# Designing a minibinder for a Kribbella DUF3168 protein

The target is a DUF3168 domain-containing protein from Kribbella.

Target sequence: MALSATRTAIAAALSAVDGVTGYVARPTVWGSGDAVVFLDRLEKVEGVITQATWRIVLLLSGDEGVAIDQLDTLFDPIIEATRSEIFIDSASPELIPSEGGPMTAIVFLARSE

Starting binder: SNYNLSAAELEALRLLRKELKDDAFELRDRVTDPEVKREILALIYEANDEMIKMPSEEDIREYFREVVRKIRRVMQ

Folding the sequences together gives this model.
């Protein structure tokens, strides 16, 4: 399993989506459309493999209502763009602390091998 | 848990699962009905969950043939 290579591939795949730029480290300015790929955990799956769970944090506008509308637009393109690297299990709105106050993000939980 | 496989054997199984997953998505790409595309996606996710438990290429290929039959049935 090559975790660093997989993380880079996920970020590159995310960047193929219009309005989304994928990162493997928090950018200096983390703005709307920026998605950072975090390793959430490694799990041993009975049978054959160790499976990685990824936490992908896509920062959106600070307005939750607008962020949900953006998710309606972005969810399917993100699944399609990343399908050869990961399986996305969920997408949830979360508030992320920032200098200007909380910003809305969509957090995707995904699996890879 | 399959502790008897070498690193090379584990990598071969990983590559096989990726190839079969890509094949299943290519079948899905032929479909335009959103409801049918969603059903096929659910089948692909289920197949991935099962194939990662299988310790041999023979078991994976035998199982995947059944997955393809299910996908083609939904496509009709």
């Amino acid at each position: 399993m090559a975790l660093s290579a997989t993380r880079t591939a996920i970020a590159a795949a995310l960047s193929a989506v219009d309005g989304v730029t994928g990162y493997v480290a928090r950018p200096t300015v983390w703005g709307s459309g920026d998605a950072v790929v975090f390793l959430d955990r490694l799990e041993k799956v009975e049978g054959v493999i160790t499976q990685a769970t990824w936490r992908i944090v896509l920062l959106l506008s600070g307005d939750e209502g607008v962020a949900i509308d953006q998710l309606d637009t972005l969810f399917d393109p993100i699944i399609e763009a990343t399908r050869s690297e990961i399986f996305i299990d969920s997408a949830s709105p979360e508030l992320i602390p920032s200098e200007g106050g909380p910003m809305t993000a969509i957090v995707f939980l995904a699996r890879s091998e | 848990s399959n502790y008897n496989l070498s690193a090379a054997e584990l990598e071969a199984l990983r590559l096989l699962r990726k190839e079969l997953k890509d094949d299943a998505f290519e079948l899905r790409d032929r479909v335009t009905d959103p409801e049918v595309k969603r059903e096929i996606l659910a089948l692909i996710y289920e197949a991935n969950d099962e194939m990662i438990k299988m310790p041999s290429e023979e078991d994976i290929r035998e199982y995947f043939r059944e997955v393809v039959r299910k996908i083609r049935r939904v496509m009709q």

Every structure and binding effect described here is computed rather than measured.

## Candidate 1

Problem: How does the starting binder fare with the mutations K21Y and I52L?

Solution: It ranks far lower. In the starting design, K21 in helix 1 hydrogen-bonds to the backbone of target R83 and rests on target F87, while I52 in helix 2 packs against target V45 and I49. The candidate has no reliable pose, so the loss cannot be traced to either the new ring or the altered branching.

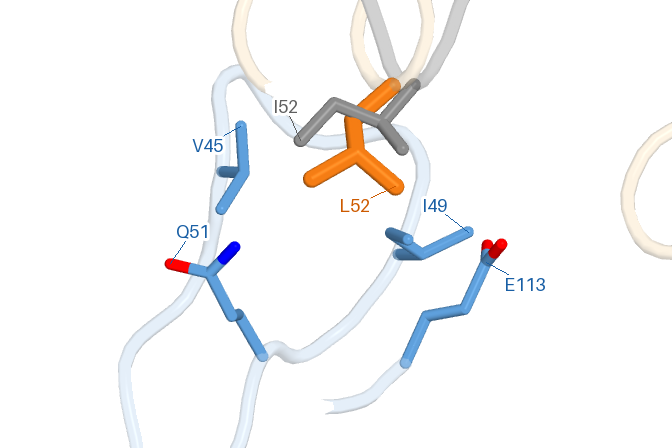
I52L beside target V45, I49, Q51 and E113, with the old side chain gray, the new one orange and target residues blue. In every panel, a dashed line is a polar contact in that particular model; the text goes by what most predictions agree on, which may be fewer bonds.

## Candidate 2

Problem: What happens when the starting binder takes R14N and M54V?

Solution: The pair is expected to hurt badly, and the model cannot place the binder with confidence. R14 in helix 1 lies against target E113, and the loop residue M54 only grazes target V48. Asparagine may lack the reach and charge to replace arginine beside a glutamate, but M54V could also be responsible.

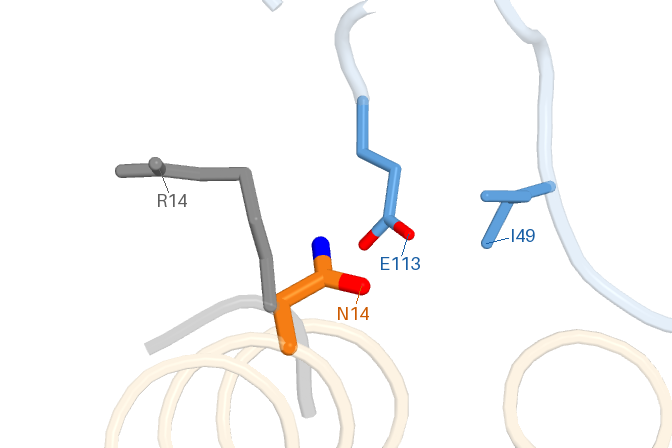
R14N with target I49 and E113.

## Candidate 3

Problem: Where do D49E and M54R leave the starting design?

Solution: Its rank is about the same, and neither mutation is kept. Binder D49 in helix 2 forms a salt bridge with target R111, which glutamate preserves, suggesting some freedom in the acid's length. R54 finds no lasting partner. Binder K21 trades its bond to the target R83 backbone for a salt bridge with E113, and binder I52 leaves target V45.

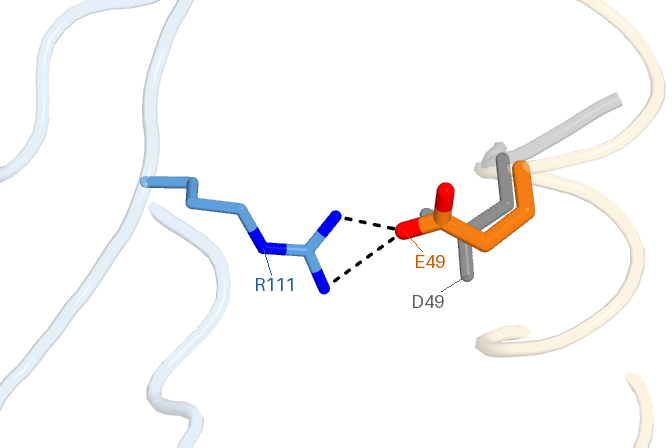
D49E with target R111.

## Candidate 4

Problem: How do Y45I and N48R, both in helix 2, affect the starting binder?

Solution: They rank far lower. Binder Y45 and N48 both pack against target F87, and Y45 also hydrogen-bonds to the backbone of target I88. Isoleucine has neither ring nor hydroxyl, and arginine adds bulk and charge. Either could disturb this patch, but no dependable pose emerges to show how.

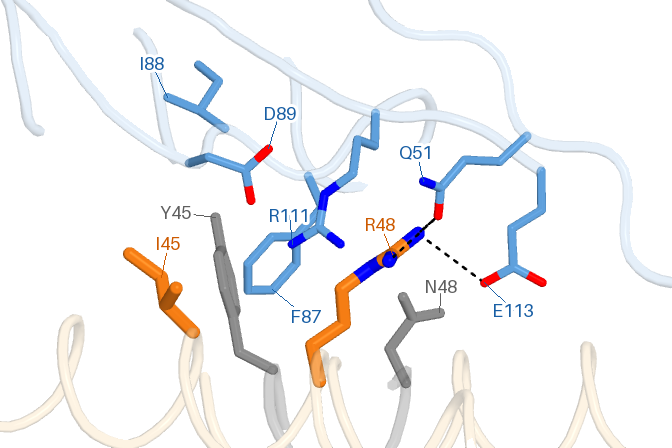
N48R and Y45I with target Q51, F87, I88, D89, R111 and E113.

## Candidate 5

Problem: What follows from making N2L and F25N in the starting binder?

Solution: This candidate ranks far higher and becomes the best design so far, carrying both mutations forward. In the binder's N-terminal loop, N2 merely brushes target G47 and V48, whereas L2 packs against E46, V48 and I49. A nonpolar side chain plausibly suits this largely hydrophobic patch. In helix 1, N25 leans on target R83 as F25 does.

Binder Y3 also gains packing on target V48, and K21 bonds to the target I86 backbone, while I44 loses its packing on target F87. Neither mutation is tested alone, so the credit belongs to the pair.

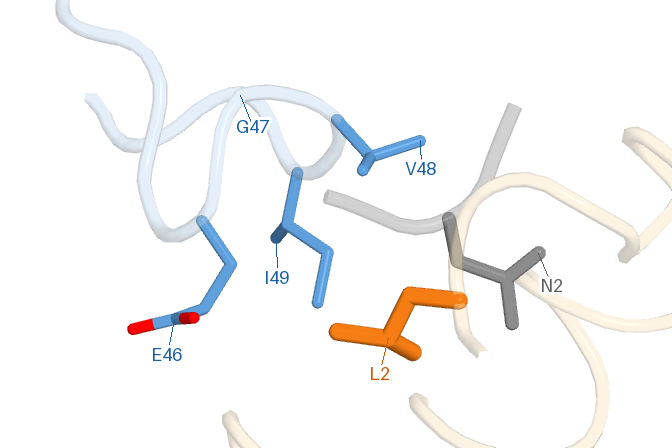
N2L with target E46, G47, V48 and I49.

## Candidate 6

Problem: How do I44Y and K53H compare with the best design so far?

Solution: Together they are expected to hurt greatly. Both sit in helix 2, where I44 skims target F87 and K53 lies against target E46. Tyrosine may crowd its neighbours, and histidine is shorter than lysine and usually neutral. With the candidate's placement uncertain, these remain guesses.

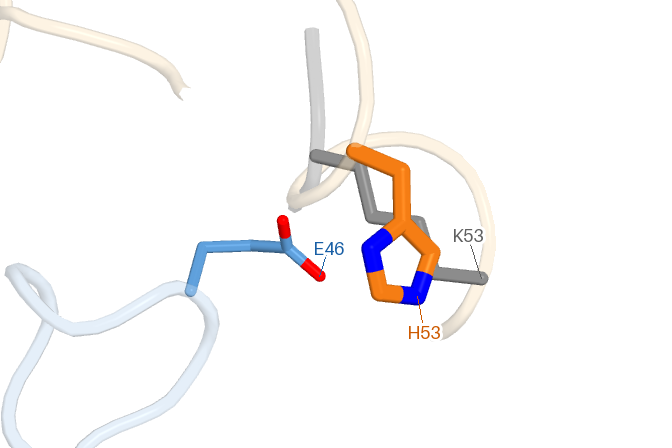
K53H near target E46, with the variant laid onto the earlier design's pose.

## Candidate 7

Problem: What does R28P alone do to the best design so far?

Solution: It ranks far lower, with no trustworthy pose. R28 in helix 1 forms a salt bridge with target E80, despite the like charge of target R83 nearby. Proline removes that charge and cannot donate a helical backbone hydrogen bond, so the damage probably involves the bridge, the helix or both.

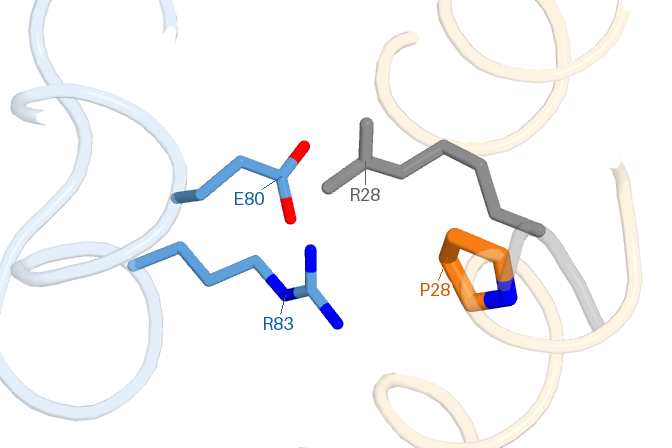
R28P with target E80 and R83.

## Candidate 8

Problem: How does the best design so far respond to Y3R and R17D?

Solution: A much lower rank results, and the binder's position becomes uncertain. Y3 in the N-terminal loop packs against target V48, and R17 in helix 1 forms a salt bridge with target E113. Aspartate could turn that attraction into repulsion, while arginine is a less natural neighbour for valine. Their effects cannot be separated.

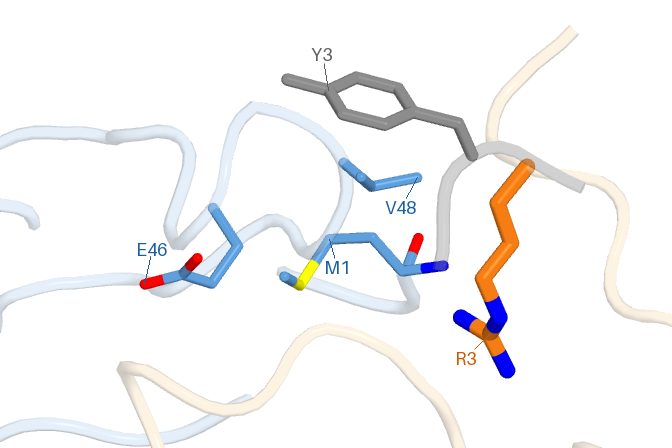
Y3R near target M1, E46 and V48, with the variant laid onto the earlier design's pose.

## Candidate 9

Problem: What is the effect of D29S on the best design so far?

Solution: The mutation is expected to hurt considerably. D29 in helix 1 forms a salt bridge with target R83 while sitting near the acidic target E80. Serine hardly reaches R83. Binder K21 also loses its bonds to the backbones of target R83 and I86, pairing with E113 instead, and binder I44 returns to target F87. The bridge to R83 appears to be worth more than relief from repulsion by E80.

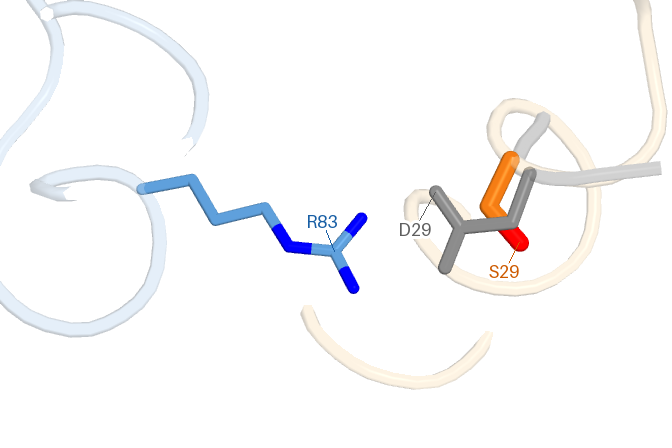
D29S with target R83.

## Candidate 10

Problem: How does E19K, in helix 1, change the standing of the best design so far?

Solution: It ranks higher, and K19 joins L2 and N25 in the new best design so far. Neither glutamate nor lysine makes steady contact with the target, and the only interface change is that binder Y3 stops packing on target V48. The contacts do not explain the gain, though an effect on the binder's own charge balance is possible.

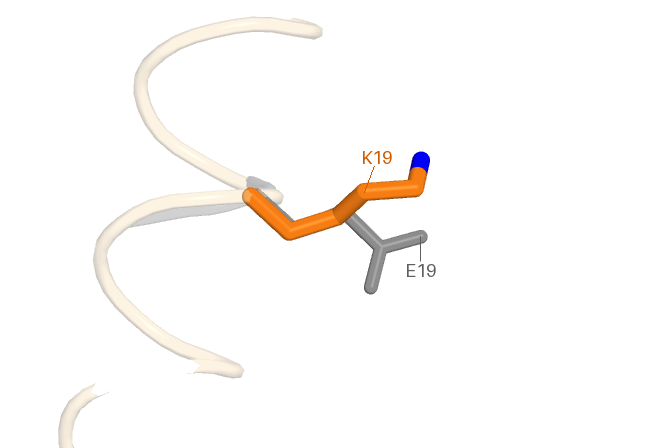
E19K, with no target residue close enough to be drawn.

## Candidate 11

Problem: What comes of adding N25V and D29K to the best design so far?

Solution: The candidate ranks far lower. V25 still packs on target R83, but K29 reverses the aspartate's relationships, bridging to target E80 and bringing a like charge near R83. The binder shifts. Its D22 engages R83 and its E26 nears the like-charged E80, while K18 and K21 lose their bonds to the backbones of target S84 and R83, and R28 loses E80. This fits the need for an acid at 29 suggested by D29S, although N25V may contribute.

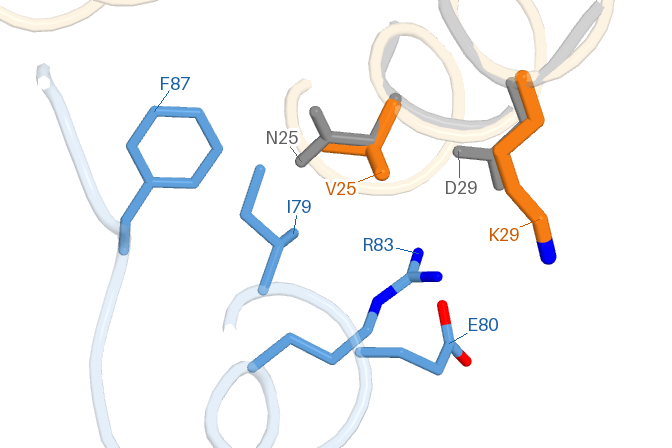
D29K and N25V with target I79, E80, R83 and F87, the old binder laid onto the new pose.

## Candidate 12

Problem: How does the best design so far fare with L41K in helix 2?

Solution: L41K is expected to hurt substantially. Leucine and lysine both just graze target I79, and binder Y3 regains target V48, so the contacts offer no explanation. Perhaps a charge is costly beside isoleucine, or leucine supports the binder's own fold.

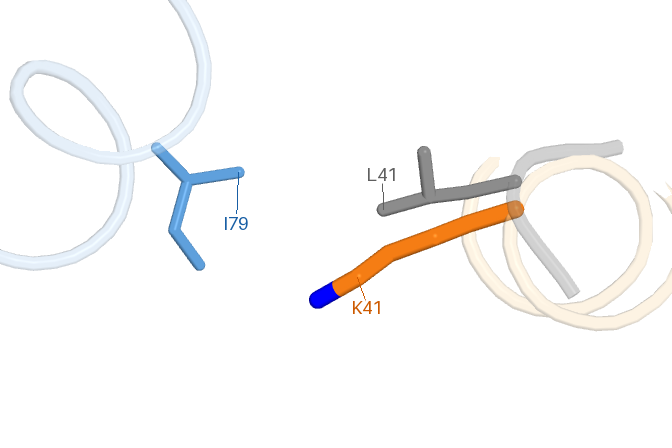
L41K with target I79.

## Candidate 13

Problem: Where do R28Q and Y45L rank against the best design so far?

Solution: They rank far lower. Q28 replaces the salt bridge to target E80 with a hydrogen bond to target R83. Binder L45 still packs on target F87 but loses tyrosine's packing and backbone hydrogen bond with I88. Elsewhere, binder R38 bridges to target D76, L41 packs on target I79, and Y3 returns to target V48. These gains apparently cannot offset the losses, though neither mutation can be singled out.

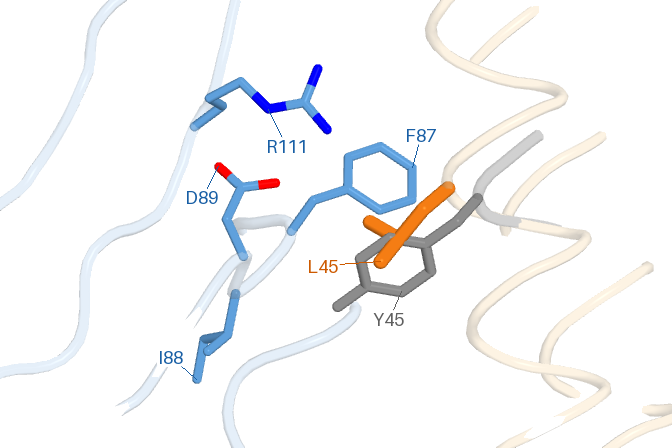
Y45L with target F87, I88, D89 and R111.

## Candidate 14

Problem: What does L2I do to the best design so far?

Solution: Swapping leucine for its isomer is expected to hurt a great deal. I2 keeps target E46 and V48 but no longer packs on I49, while binder Y3 gains a hydrogen bond to the E46 backbone. Isoleucine branches closer to the main chain, so shape seems to matter here as well as hydrophobicity.

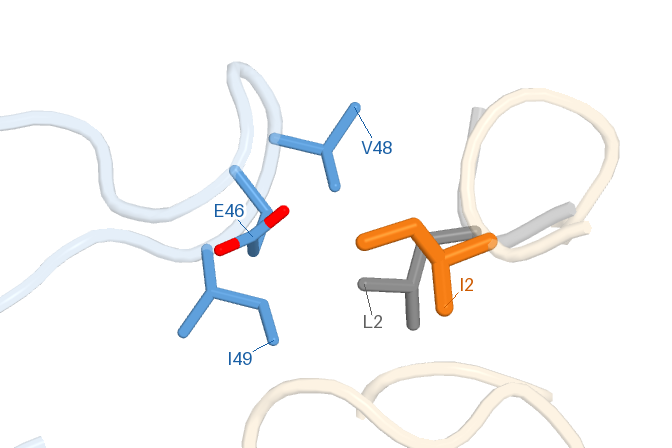
L2I with target E46, V48 and I49.

## Candidate 15

Problem: How do L2F and D49Q affect the best design so far?

Solution: The result ranks far lower. F2 retains leucine's partners, target E46, V48 and I49, while binder Q49 offers target R111 a hydrogen bond in place of a salt bridge. Binder Y45 switches its hydrogen bond from the target I88 backbone to D89, and binder R14 and K18 lose target E113 and S84. Binder Y3 and I44 regain target V48 and F87. The lost charge, the larger ring or both may be responsible.

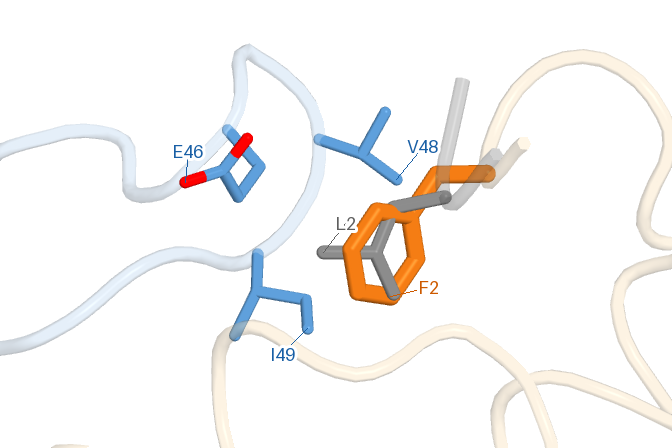
L2F with target E46, V48 and I49.

## Candidate 16

Problem: What happens to the best design so far with K21W and K53L?

Solution: These mutations are expected to hurt severely. W21 keeps the target R83 backbone bond and the packing on F87, but loses the bond to the I86 backbone. L53 still touches target E46, now without a complementary charge, and binder I52 slips off target V45. Lysine's flexible, charged tip may suit either site better, but the pair does not reveal which.

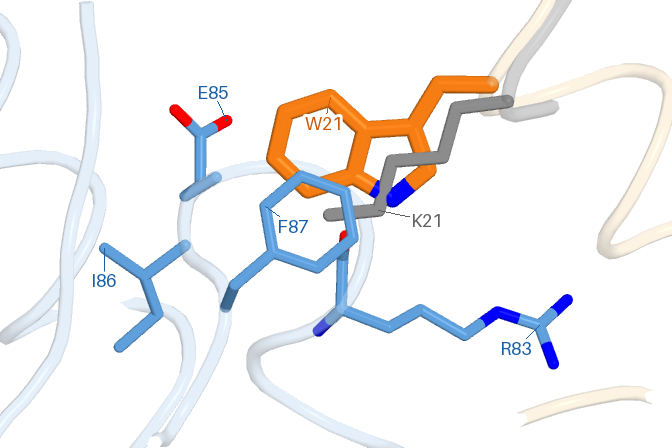
K21W with target R83, E85, I86 and F87.

## What this target wants from a binder

The best design overall is candidate 10, which carries N2L, E19K and F25N. It ranks far higher than the start and has a confidently predicted interface.

Final binder: SLYNLSAAELEALRLLRKKLKDDANELRDRVTDPEVKREILALIYEANDEMIKMPSEEDIREYFREVVRKIRRVMQ

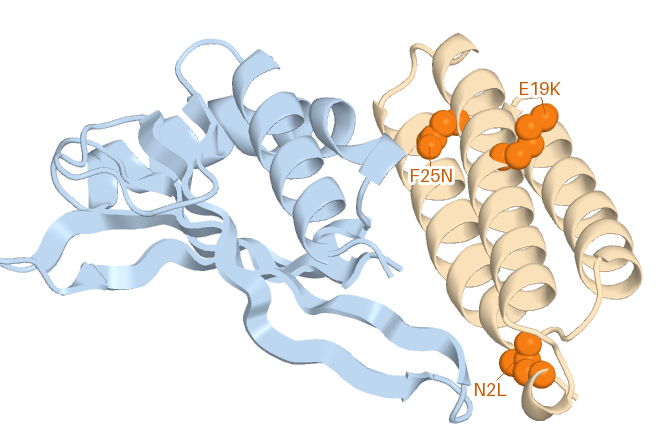
The whole final complex, with the target pale blue, the binder pale orange and side chains that differ from the start as orange spheres.

The predictions favor nonpolar packing around target V45, V48 and I49, supplied by binder L2, L10 and I52. Leucine is preferred to isoleucine at position 2. Around target F87, they favor keeping binder K21, Y45 and N48, with K21 and Y45 also hydrogen-bonding to the target's backbone, as K18 does at target S84. The evidence for K21, Y45, N48 and I52 comes only from paired mutations.

They also favor complementary charges: an acid at binder 29 for target R83, arginines at 17 and 28 for target E113 and E80, and aspartate or possibly glutamate at 49 for target R111. D29 has the clearest support. Binder R14 and K53 lie against target E113 and E46, and N25 rests on target R83. Lysine at 19 is favored without touching the target.

The predictions weigh against proline at 28, lysine at 41, and neutralizing or reversing the binder's salt-bridging residues. New contacts alone are a poor guide, since several candidates gain them and still rank far lower.